# Fitting a minibinder to an archease domain-containing protein

The starting design is an 88-residue minibinder that lays its strands across the strands, loops and helical surface of its target, an archease domain-containing protein from an Acidimicrobiia bacterium.

Starting design: MFTAELDLDDGDTLEVTFPASSMTDLEDYLIVRIEKPDAVYYIVFDIDRKEDEDGNLLAGEGIAYIYRKKDGKTKRIKTGTFELESLD

Target: MDAYRQIAPTVFVAFGVTLPELFEHAASAGFSLVADPATITPTYSWPVVAPGDTMDELLVNWIGELALVAHEEGIVPSFFVVDRLEEGGVQGSLSGLPRDQEDTGGRLHGLTDPKPSIVVVPDGFWAEVHFDHRQ

Backbone model:
């Protein structure tokens, strides 16, 4: 199973063998709209934490918090790690390089409606994720 | 039962009391869920903790972030420092 597949300009199906991996791959999918990850060495890392009541809500808040931290710190991220994922919260990091003027890929603001609904399958977890990506 | 005193970056102070059942422990972070009539709030504590000999949380301090969930959207609304202690 691929980590993610683009099915529309701002819509991806993300997959993980585990829920943390799904969260990491969903992040990779969204930020691929901003910059080619192959061009971004994950040199600088920032911690990210988000609250939420359900796994679907945590996925929304995870992507939203990643987008917020990336913007606040001026980072173009290419690598994402989930260290802990519990009912009630998610903790991890993003890594990348400082943004410069040549970064023309727009900005990720998070997920938009419809909200994801994580699907359990024999081989893992997938979600259709709709990104709020602004040029 | 725990109490936390927060000194918010906007100059306000806040004291909250909450049961252990409202807490999610992520080791480096402690997340407290507080349901109010107007919204659900989360306080995310980036916590340096002090524990008793059995590993139970006695106290902590660090940076806190307050989130509000309203109309299905969760946003960070305040940041500050905190001191937390057990009332038990």
């Amino acid at each position: 199973m691929d980590a993610y597949r683009q099915i529309a300009p701002t819509v991806f199906v993300a997959f993980g063998v585990t829920l943390p991996e799904l969260f990491e791959h969903a992040a990779s999918a969204g930020f691929s709209l901003v910059a080619d990850p192959a061009t971004i060495t994950p040199t600088y890392s920032w911690p990210v934490v988000a609250p939420g009541d359900t796994m679907d809500e945590l996925l929304v808040n995870w992507i939203g918090e990643l987008a917020l931290v990336a913007h606040e710190e001026g980072i173009v991220p290419s690598f994402f790690v989930v260290d802990r994922l519990e009912e009630g919260g998610v903790q991890g990091s993003l890594s990348g390089l400082p943004r410069d003027q040549e970064d023309t890929g727009g900005r990720l603001h998070g997920l938009t409606d419809p909200k994801p609904s994580i699907v359990v399958v024999p081989d893992g977890f997938w979600a259709e994720v709709h990104f709020d990506h602004r040029q | 039962m725990f109490t936390a005193e927060l000194d918010l970056d906007d100059g306000d102070t806040l004291e909250v009391t909450f049961p252990a059942s409202s807490m999610t422990d992520l080791e480096d972070y402690l997340i407290v869920r507080i349901e109010k009539p107007d919204a659900v709030y989360y306080i995310v504590f980036d916590i340096d903790r002090k524990e008793d000999e059995d590993g139970n949380l006695l106290a902590g301090e660090g940076i806190a972030y307050i989130y509000r969930k309203k109309d299905g959207k969760t946003k960070r609304i305040k940041t500050g420092t905190f001191e937390l202690e057990s009332l038990d």

Binder residues Tyr29, Ile31, Tyr42, Val44 and Tyr67 cover a nonpolar patch formed by the target's Val49 and Pro51. Beside it, the binder's Arg33, Lys69 and Arg76 pair with acidic side chains.

All structures and outcomes here come from computation, not from measurements of binding. Each round is compared with the reference, the best design so far.

## Around the target's Pro51 and Asp53

What does R33M do in the binder's fourth strand?

Result: The change is expected to help, and the variant becomes the reference. Met33 still rests against the target's Asp53 but gives up arginine's salt bridge, and binder Tyr42 stops packing against that aspartate. These losses do not explain the gain.

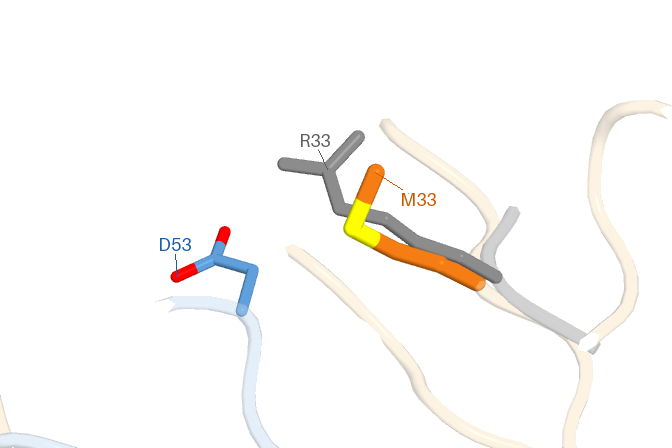
R33M beside target Asp53, with the old side chain gray, the new one orange and target residues blue. The close-ups each come from a single predicted structure, whose polar contacts are dashed; the discussion ignores those that don't recur across predictions.

How does I31M fare in the same strand?

Result: It is computed to be strongly unfavorable. Ile31 sits against target Pro51, while methionine also reaches target Val49, Ala50 and Gly89, and binder Leu26 loses target Gln91. A compact, branched side chain may fit here better than a flexible one with longer reach.

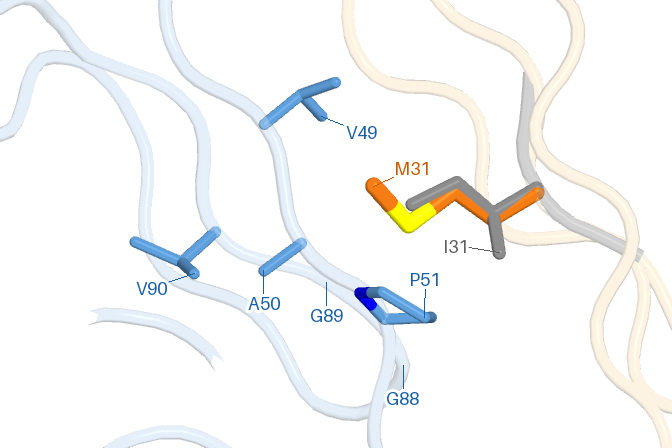
I31M with target Val49, Ala50, Pro51 and Gly89.

## Facing the acidic helix

What follows from K69N in the seventh strand?

Result: This is expected to hurt badly. Lys69 forms salt bridges with the target's Asp53 and Glu57, which a short, neutral asparagine cannot do. The variant cannot be placed reliably, suggesting that the lysine helps anchor the binder.

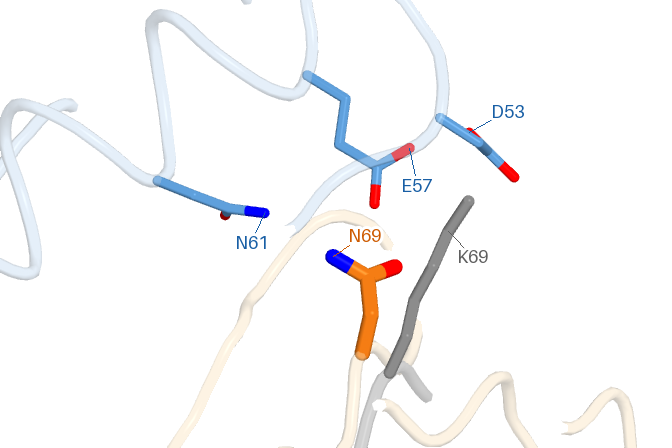
K69N laid onto the reference pose, with target Asp53, Glu57 and Asn61.

And Y67A, along that strand?

Result: The change is computed to be unfavorable. Tyr67 lies against target Pro51 and Glu65 and hydrogen-bonds to the latter, whereas alanine keeps no lasting contact. New contacts elsewhere, including a hydrogen bond from binder Tyr65 to the backbone of target Val49, apparently fail to compensate.

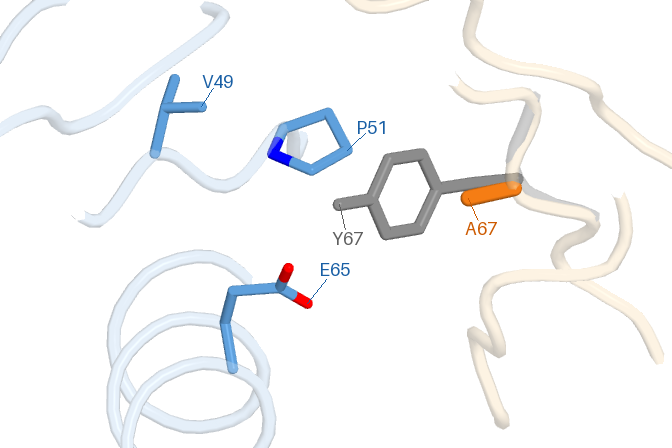
Y67A with target Val49, Pro51 and Glu65.

What happens with M33E/G72R, in a strand and a loop?

Result: Together they are expected to hurt greatly, and the binder's placement becomes uncertain. Glu33 puts negative charge where methionine met target Asp53. Arg72 puts positive charge where the glycine backbone hydrogen-bonded to target Lys115. Either repulsion could be responsible.

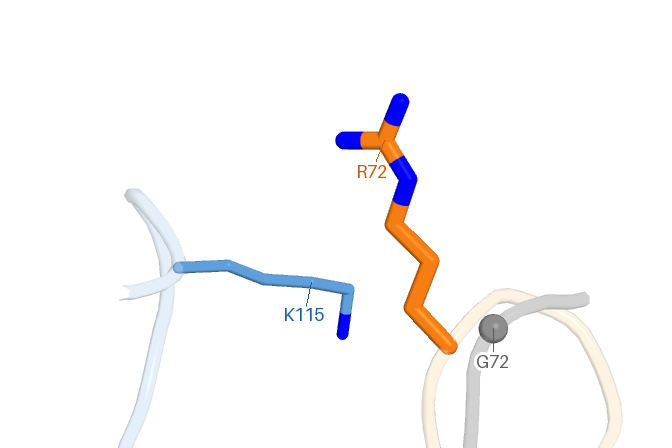
G72R laid onto the reference pose, with target Lys115.

How does Y67R compare with the reference?

Result: It is computed to be unfavorable. Arg67 leaves the tyrosine's site at target Pro51 and Glu65 to form salt bridges with target Asp53 and Glu57. Binder Lys69 loses its bridge to that aspartate, so the arginine seems to compete for an acid that already has a partner.

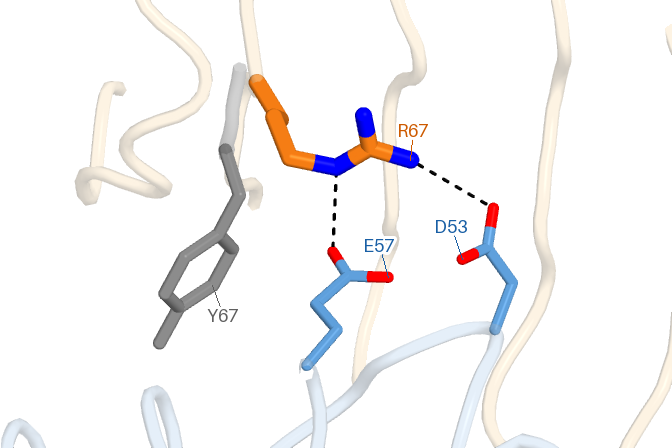
Y67R with target Asp53 and Glu57, the old binder laid onto the new pose.

## The aromatic center and its neighbors

What comes of Y42F/Y65K, in the fifth and seventh strands?

Result: The pair is computed to be favorable and joins Met33 in the reference. Phe42 loses the tyrosine's hydrogen bond to target Glu57, stays against target Pro51 and Gly52, and adds packing with Asp53. Lys65 grazes the target's Glu65, where binder Tyr65 had no stable contact. Elsewhere, binder Leu26 and Arg76 gain packing with target Arg84 and Leu68, respectively, while binder Asp28 loses its hydrogen bond to target Gln91. Extra positive charge may suit this acidic surface, but neither change can be credited alone.

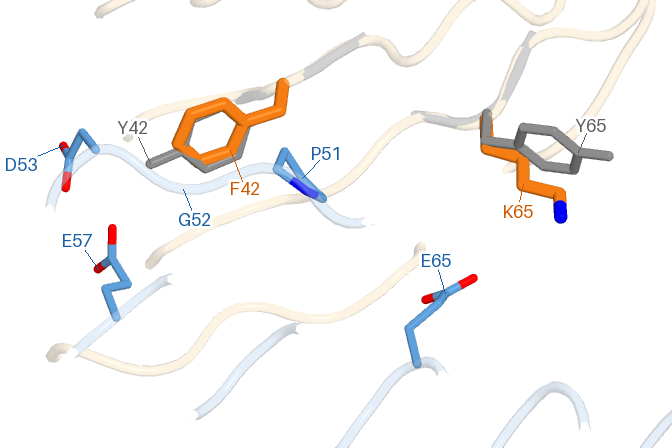
Y42F/Y65K with target Pro51, Gly52, Asp53, Glu57 and Glu65.

What about T24S/F42R?

Result: This combination is expected to hurt severely, and no dependable arrangement emerges. Serine trims the third-strand threonine that meets target Glu86 and Gly88, while arginine replaces the ring over target Pro51 and Gly52. Losing that flat, nonpolar cover is a plausible cause, though the changes are not separated.

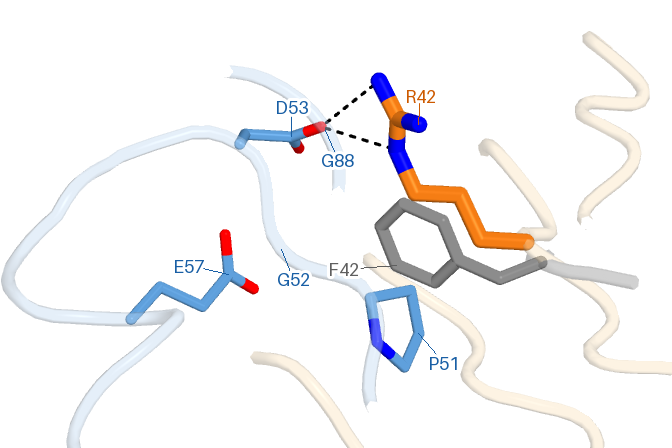
F42R with target Pro51, Gly52, Asp53, Glu57 and Gly88.

What does the reversal M33R do at this point?

Result: It is expected to help and is carried forward. Met33 now only brushes target Asp53, whereas arginine restores the salt bridge. Because the opposite change was favorable earlier, the preference here probably depends on the surroundings, which now include binder Phe42 and Lys65.

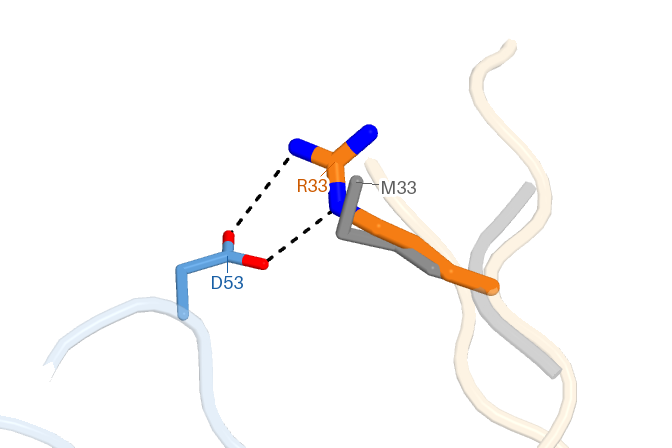
M33R beside target Asp53.

How does the seventh strand respond to Y67Q/K69A?

Result: The pair is computed to be highly unfavorable. The ring contact with target Pro51 and the salt bridges to target Asp53 and Glu57 disappear. The binder sits differently, with Gln67 hydrogen-bonding to the backbone of target Val120 and Ala69 just reaching target Ser117. The original residues appear to hold it at its site.

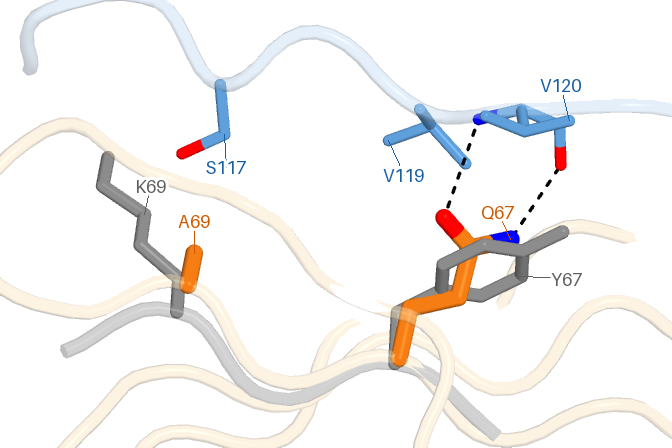
Y67Q/K69A with target Ser117, Val119 and Val120, the old binder laid onto the new pose.

What is the effect of F42W/Y67T?

Result: It is expected to hurt. Trp42 covers the same target residues as phenylalanine, while Thr67 keeps target Pro51 but loses both packing and hydrogen bonding with target Glu65. That loss echoes the other replacements of binder Tyr67, although tryptophan's bulk may also matter.

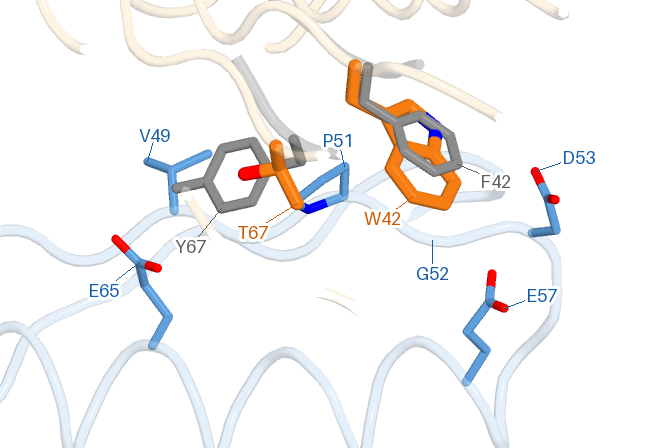
F42W/Y67T with target Pro51, Gly52, Asp53 and Glu65.

## Across the sheet and its margins

Does D12E matter in the second strand?

Result: The change is computed to be about neutral and is not kept. Neither acid has a steady partner on the target, and the charge stays the same.

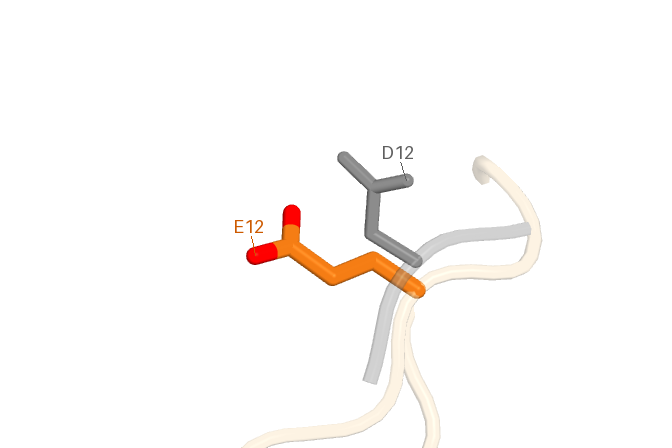
D12E, with no target residue near enough to draw.

What does Y29L/T74Q do in the fourth and eighth strands?

Result: The pair is expected to hurt substantially. Leu29 retains the tyrosine's partners, target Val49 and Gln91. Gln74 keeps threonine's contact with target Asn61 and adds hydrogen bonds to it and to the backbone of target Pro51. However, binder Thr24, Phe42 and Lys69 lose packing with target Gly88, Asp53 and Glu57, respectively, so either change may disturb the wider fit.

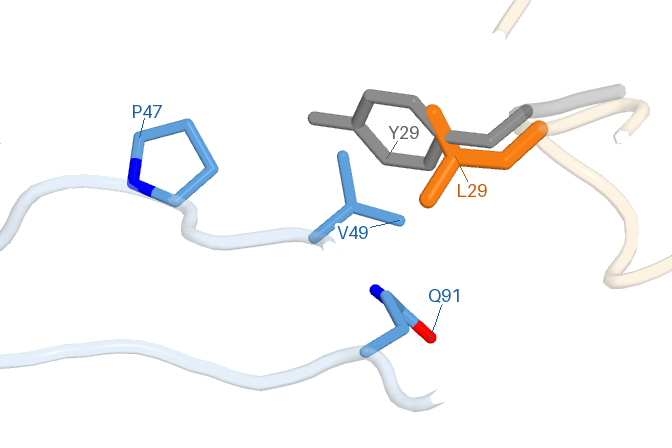
Y29L with target Pro47, Val49 and Gln91.

What if F42Y puts the hydroxyl back?

Result: Little difference is expected, and the reference keeps Phe42. Tyrosine covers the same patch and adds hydrogen bonds to target Asp53 and Glu57. These may only repay the cost of removing water from the polar groups.

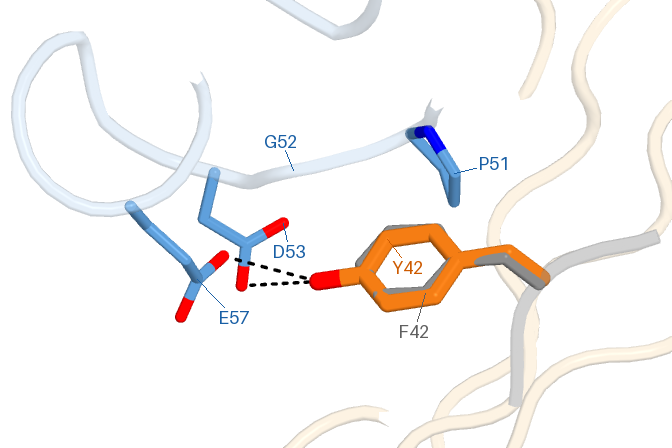
F42Y with target Pro51, Gly52, Asp53 and Glu57.

How does D54N/K73E fare, in a loop and the eighth strand?

Result: It is computed to be roughly neutral, so the reference stands. Binder position 54 has no lasting target contact before or after. Lys73 has none either, and Glu73 only skims target Lys115, probably too lightly to matter.

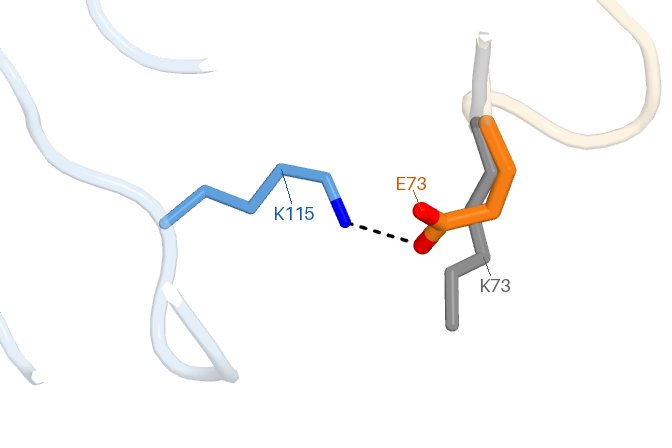
K73E beside target Lys115.

And D12E/L30V, in the second and fourth strands?

Result: The pair is expected to have essentially no effect and is set aside. Neither position engages the target steadily in either form, even though binder residue 30 lies between the contacting Tyr29 and Ile31.

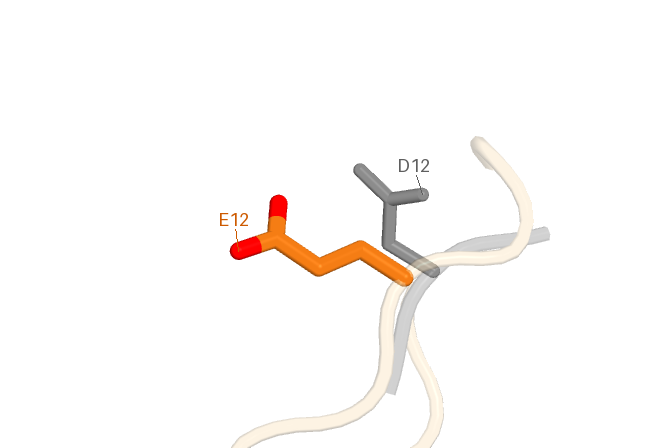
D12E, with no target residue within drawing range.

What does R76E do in the eighth strand?

Result: It is computed to be very unfavorable. Arg76 forms salt bridges with target Glu65 and Glu72 and leans against Leu68 on the same helical surface. Glutamate would likely repel those acids, and the variant has no trustworthy placement.

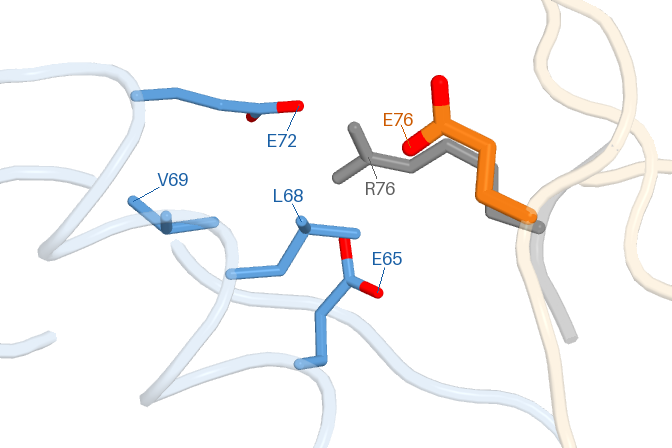
R76E laid onto the reference pose, with target Glu65, Leu68, Val69 and Glu72.

## The whole interface

The best design carries Y42F/Y65K, with binder position 33 back at its original arginine. It is computed to be far more favorable than the start, and its interface is predicted with confidence.

Final design: MFTAELDLDDGDTLEVTFPASSMTDLEDYLIVRIEKPDAVYFIVFDIDRKEDEDGNLLAGEGIAKIYRKKDGKTKRIKTGTFELESLD

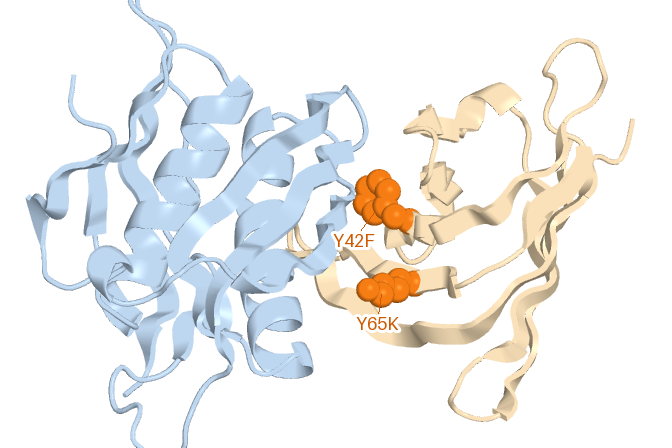
The final complex, target pale blue and binder pale orange, with the side chains changed by Y42F/Y65K as orange spheres.

The predictions favor close nonpolar cover for the target's Val49 and Pro51. On the binder, that means a branched Ile31, phenylalanine or tyrosine at 42, and Tyr67, which also hydrogen-bonds to target Glu65. Binder Tyr29 and Val44 complete the patch, though neither is tested alone.

They also favor long, positive side chains facing the target's acids: binder Lys69 for Asp53 and Glu57, and binder Arg76 for Glu65 and Glu72. Binder Arg33 is preferred over methionine once Phe42 and Lys65 are present. The changes to avoid are neutralizing Lys69, reversing the charge of Arg76, giving up the Tyr67 ring, and adding local contacts at the expense of established ones.